# Reading an interface: a minibinder against HutX

The target is HutX, a cytosolic carrier protein involved in heme utilization, from Rhodobacterales. Its site spans a face of beta strands and the neighboring helices and loops, with both nonpolar and charged side chains on display.

Target sequence: MTTDTLDAPVAAPTTLAEALAANPTAALEDIARSAGTTPLAVLEALPAGEVTHLPGHHMVATLDDIAHWGEITFIVNTGPVILEVKAPFGGGTVANGMYNPKGKPISGHLNIEACARVAFVRRRLFSMETRSVQFYGQDGNCLFKVYLGRDEKRQLLAGQIAAFDALEARLKADTGHA

Starting binder, 72 residues: MKEKLFKVKVRKDGYVDISMSKGSKEQKEFYELAKENGLVRKDGTVKMNLNQFREMKMLLFGPDNDLFEFVN

Every structure and binding effect here comes from computation rather than measurement. Each design is compared with its parent, the best design so far, and mutations always refer to the binder.

## Helix 1 and the face of helix 2

Problem: Binder E29, in helix 1, forms a salt bridge with target R154. Would the binder bind better or worse after E29G?

Solution: Neither; predicted binding is similar, and the parent stays. Glycine makes no lasting target contact, and binder F61 also comes off R154, which suggests that these contacts contribute little.

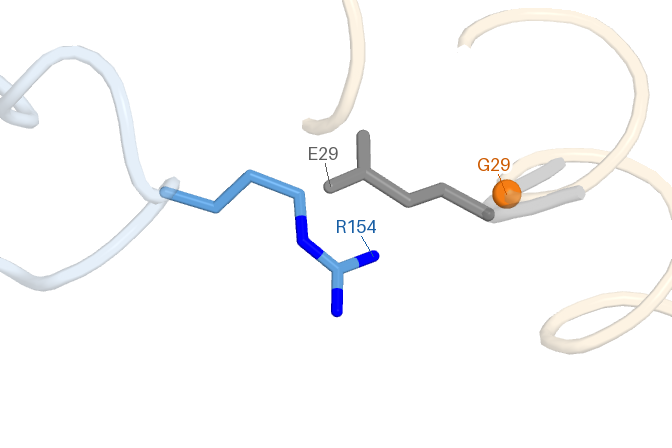
E29G is shown beside target R154, with the old side chain gray, the new one orange and target residues blue. In every panel, a dashed line is a polar contact in that particular model; only those that persist from model to model count as bonds in the text.

Problem: Binder E26, in helix 1, grazes target R154, while binder M58, in helix 2, rests on target I75. Where does E26R+M58H stand relative to the parent?

Solution: Behind it, by prediction. The binder cannot be placed reliably, so we have no new contacts to read, and this pair alone cannot tell us which mutation is responsible.

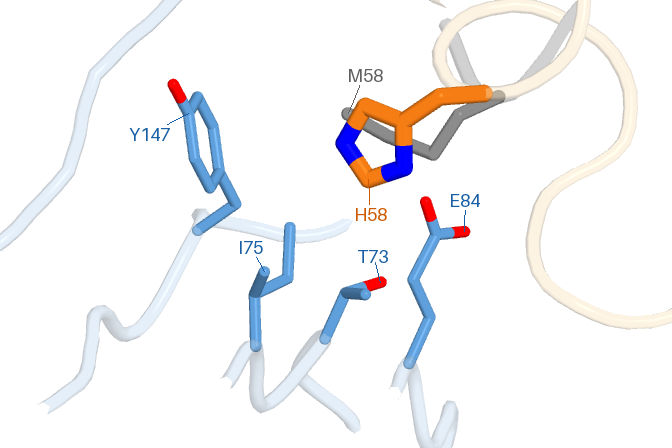
M58H is shown among target T73, I75, E84 and Y147.

Problem: In helix 2, binder E55 lies against target A27, and binder L59 against target M128 and T130. Does E55W+L59K lose or gain affinity?

Solution: It loses a great deal of predicted affinity, and its position on the target is uncertain. Lysine may bury a charge, or tryptophan may be too bulky; the effects cannot be separated.

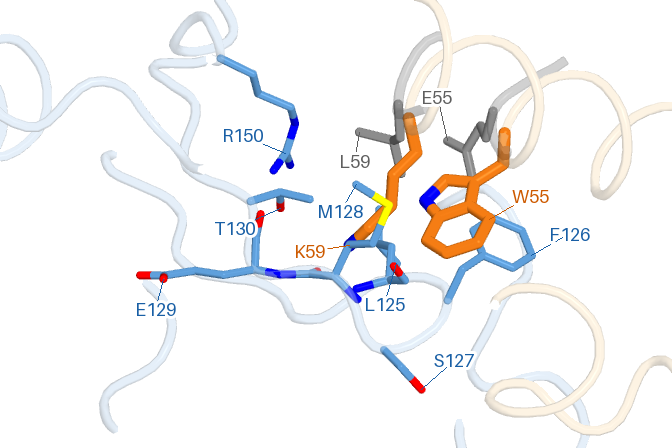
E55W+L59K is laid onto the parent's pose near target L125, F126, M128 and T130.

Problem: E29A replaces the binder glutamate that pairs with target R154. Should we expect it to leave binding intact, or change it?

Solution: Leave it intact, according to the prediction, and the parent stays. Alanine only brushes R154. With glycine also tolerated, this salt bridge looks dispensable.

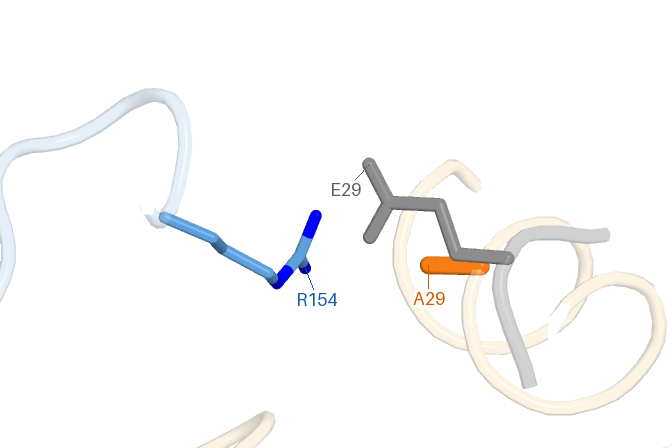
E29A is shown next to target R154.

## Helix 2 and the loop that follows

Problem: Binder P63, in the loop after helix 2, sits against target E84 and K86. Would binding be better or worse after P63N?

Solution: Neither; it is predicted to be similar, so we keep the parent. Asparagine still touches E84 but leaves K86. Gains and losses elsewhere apparently amount to little.

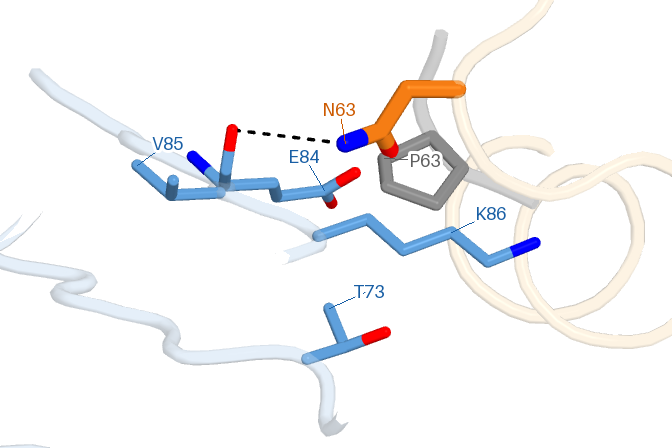
P63N is shown with target T73, E84, V85 and K86.

Problem: Binder N51, early in helix 2, hydrogen-bonds to target D30, and binder P63 touches target E84 and K86. Where does N51R+P63Y stand against the parent?

Solution: Far behind in predicted binding, with no dependable model of the complex. Arginine near aspartate sounds attractive, but both replacements are larger, and either might crowd the interface.

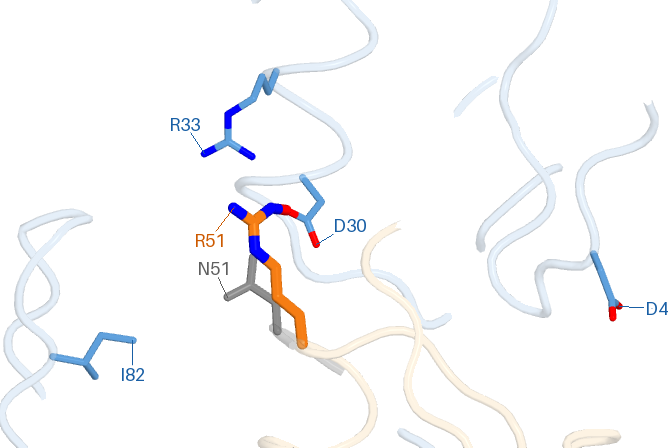
N51R is shown near target D4, D30, R33 and I82.

Problem: M58H alone replaces the binder methionine lying on target I75. Does this design lose or gain affinity?

Solution: It loses predicted affinity, and again its placement is unreliable. M58H therefore hurts without E26R. A rigid, polar ring probably suits this strand surface less well than flexible, nonpolar methionine.

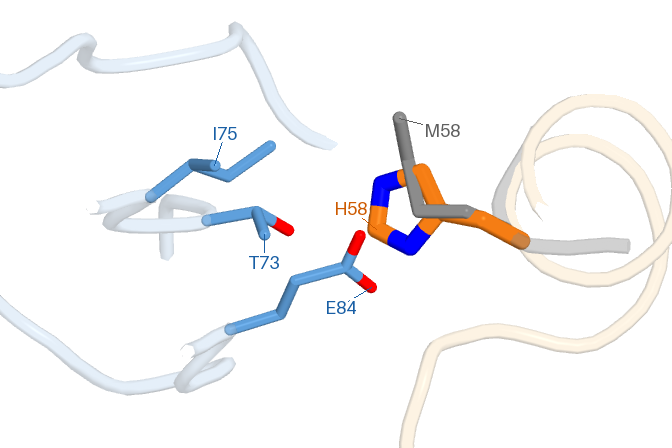
M58H is shown beside target T73, I75 and E84.

Problem: P63S replaces the binder's loop proline beside target E84 and K86. Should we expect binding to hold steady, or change?

Solution: The prediction is a change for the better, and P63S is carried forward. Serine hydrogen-bonds to E84. Binder L50 now meets target I82, binder N37 meets target T25, and binder N51 bonds to target N77, though binder L59 leaves target T130. Since asparagine here is neutral, the small hydroxyl side chain likely matters more than simply removing proline.

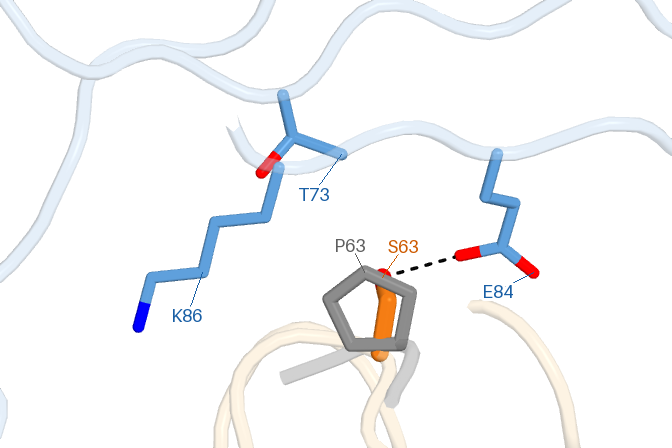
P63S is shown with target T73, E84 and K86.

Problem: Binder Q52, in helix 2, hydrogen-bonds to the side chain and backbone of target T25 and leans on target F126. Would the binder do better or worse with Q52M?

Solution: Worse, the prediction says. Methionine keeps the F126 contact but gives up the bonds to T25. Added packing by binder M58 and L59 seemingly cannot make up for that polar anchor.

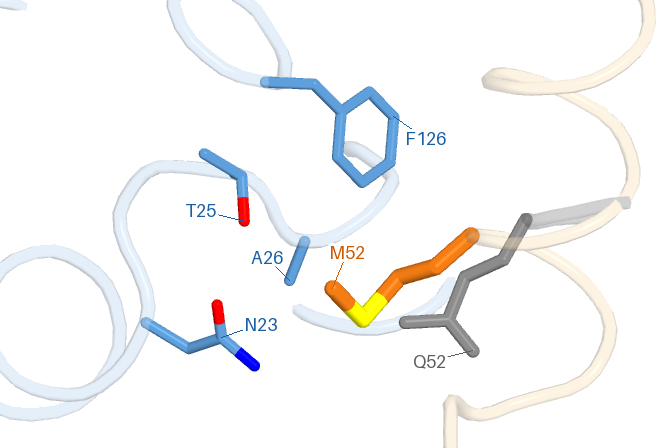
Q52M is shown among target N23, T25, A26 and F126.

Problem: In this parent, binder M58 nestles against target T73 and Y147. Where does M58R stand?

Solution: Far behind the parent in computed binding. Arginine reaches target I75 and Y147, but binder N49 loses its bond to target D30, and binder L50 leaves target I82. A charge is probably costly in this packed spot.

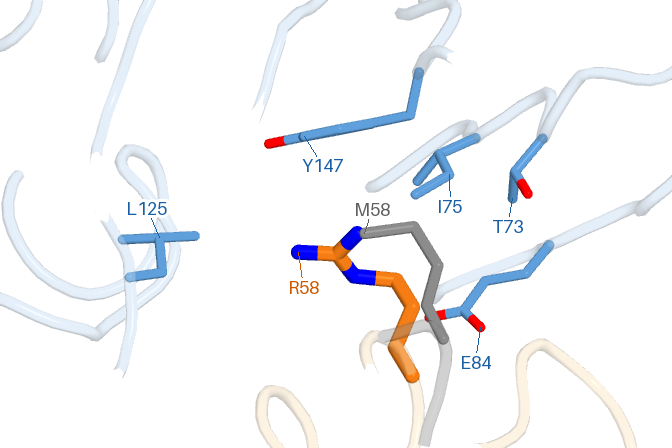
M58R is shown with target T73, I75, E84, L125 and Y147.

Problem: Binder L60, late in helix 2, lies against target R154 and hydrogen-bonds to it through the backbone. Does L60M lose or gain affinity?

Solution: It loses predicted affinity. Methionine preserves those contacts, so they do not explain the result. More distant losses, including the bond from binder N51 to target N77, may reflect a shift in seating.

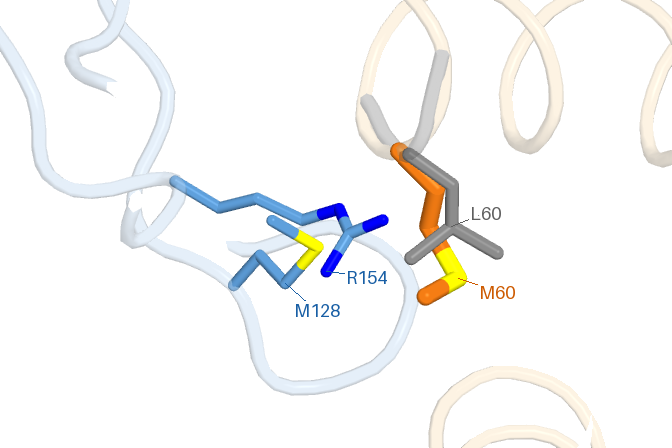
L60M is shown beside target M128 and R154.

Problem: Binder E55 touches target A27 and L125, close to the like charge of target E29, while binder F61 ends helix 2 and skims target R154. Should E55F+F61W leave binding intact, or change it?

Solution: Change it for the worse, as modelled. The new phenylalanine adds contact with target F126, and tryptophan still hardly reaches R154. Binder Q52 loses its bond to the target T25 backbone, and binder K57 its salt bridge to target E84. These losses may outweigh the extra packing, though neither mutation can be singled out.

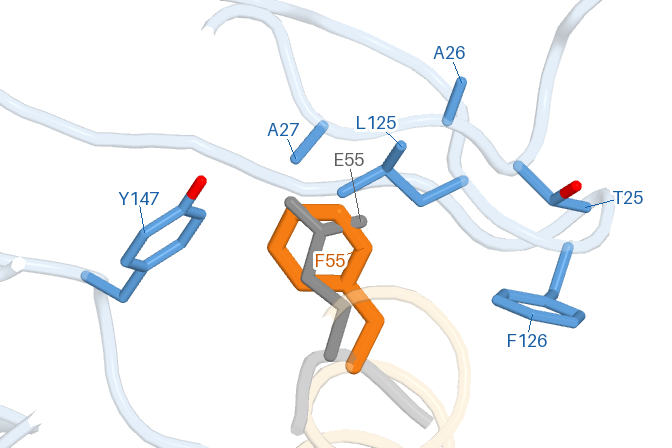
E55F is shown among target T25, A26, A27, L125, F126 and Y147.

## Strand 3, the helices and their flanking loops

Problem: Binder N49, in strand 3, hydrogen-bonds to target D30. Would binding be better or worse after N49T?

Solution: Better, by prediction, and N49T joins P63S in the parent. Threonine keeps the bond and also fits against D30, although binder Q52 loses a bond to target T25. The closer fit and threonine's preference for strands may both help.

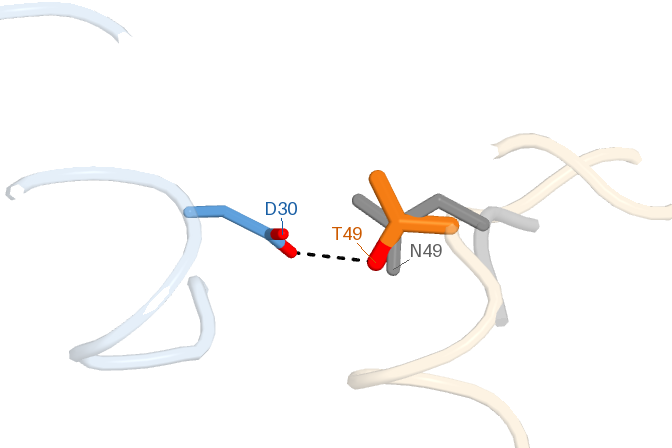
N49T is shown next to target D30.

Problem: Binder R54, in helix 2, stretches across target I75 and I82 and forms a salt bridge with target E84. Binder G62, in the following loop, just reaches target K86. Where does R54V+G62D stand?

Solution: Level with the parent in predicted binding, so the pair is not kept. Valine touches I82 and E84 without the salt bridge, while aspartate forms salt bridges with target K86 and R154. The mutations may offset each other, or each may matter little.

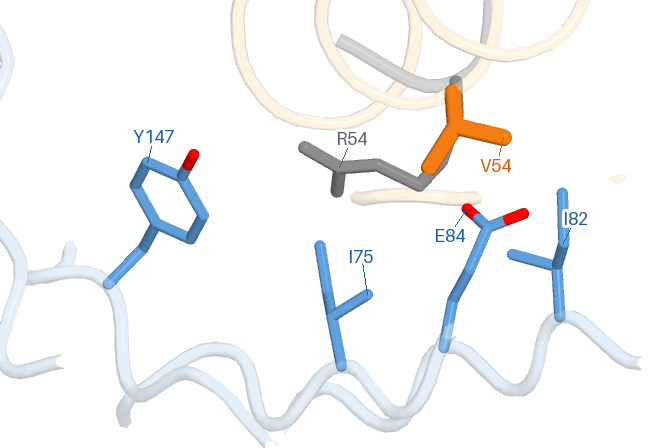
R54V is shown with target I75, I82, E84 and Y147.

Problem: Binder N37, in helix 1, touches target F126, and binder R54 spans target I75, I82 and E84. Does N37H+R54V lose or gain affinity?

Solution: It gains predicted affinity, and both mutations enter the parent. Histidine settles against target F126 and S127, hydrogen-bonding to the F126 backbone and to S127, while valine rests on I82 and E84. Binder E36 also bonds to S127, and binder R41 engages target D4 and D7. This firmer hold on the F126 loop is a plausible cause, but neither mutation is tested alone.

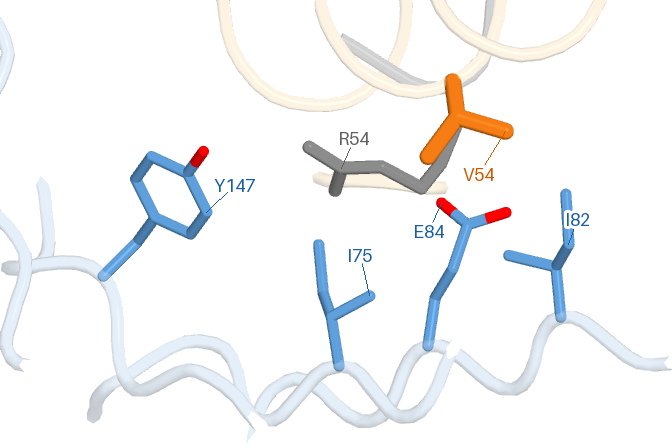
R54V, from N37H+R54V, is shown with target I75, I82, E84 and Y147.

Problem: Binder M58 still sits on target T73 and Y147. Should we expect M58Q to leave binding intact, or change it?

Solution: Expect a change for the worse. Glutamine keeps Y147 but loses T73, and binder H37 loses its bond to the target F126 backbone. Histidine, arginine and now the similarly sized glutamine all fall short, suggesting that methionine's nonpolar character matters.

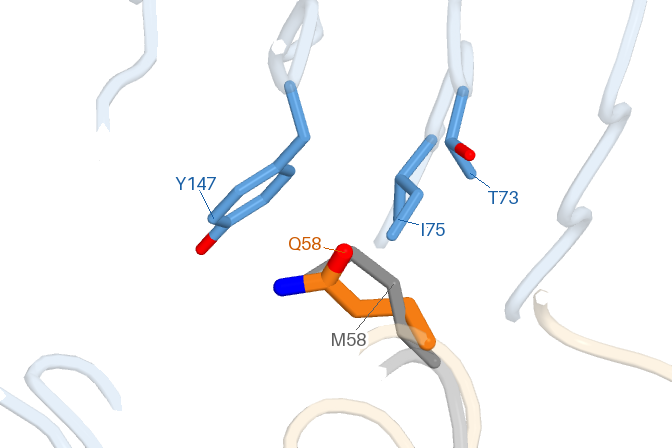
M58Q is shown beside target T73, I75 and Y147.

Problem: Binder K42, in a loop, hydrogen-bonds through its backbone to target D4. Would the binder bind better or worse after K42Y?

Solution: Neither; computed binding is similar, and the parent stays. Tyrosine finds no stable partner, binder R41 releases target D4 and D7, and binder K47 loses its bond to the target L6 backbone. These contacts near the target's N-terminus appear to add little.

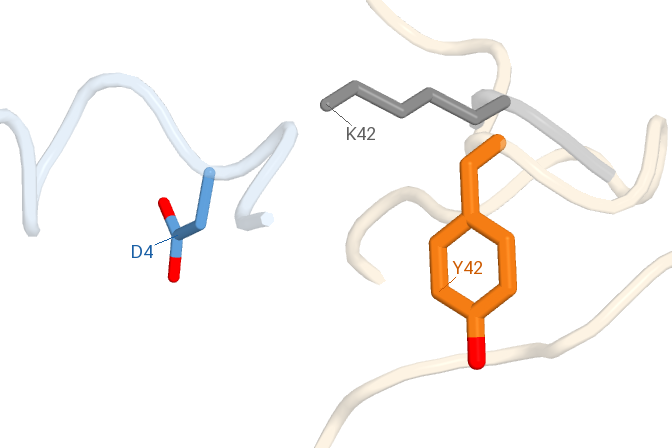
K42Y is shown near target D4.

## The interface as a whole

The best design carries N37H+N49T+R54V+P63S and is predicted to bind far better than the start, with a confidently modelled interface.

Its sequence: MKEKLFKVKVRKDGYVDISMSKGSKEQKEFYELAKEHGLVRKDGTVKMTLNQFVEMKMLLFGSDNDLFEFVN

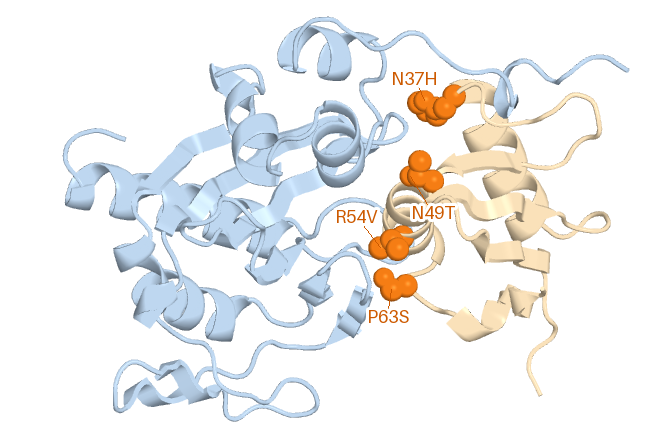
The whole final complex is shown with the target pale blue, the binder pale orange and the side chains that differ from the start as orange spheres.

What, then, does HutX want? The predictions favor a nonpolar center. Binder L33, L39, M56 and L59 gather around target F126, binder L50 and V54 cover target I82, and binder M58 lies on target T73 and Y147. Methionine at 58 has the clearest support, outdoing every replacement tried.

Around that center, they favor well-placed hydrogen bonds: binder T49 and N51 to target D30, binder S63 to target E84, and binder H37, tested only alongside V54, to target F126 and S127. They also prefer glutamine at binder position 52 and leucine at 60 over methionine, whereas positions 29 and 42 tolerate the changes tried.

They disfavor polar or charged side chains at binder position 58, and the bulkier combinations E55W+L59K, E55F+F61W and N51R+P63Y.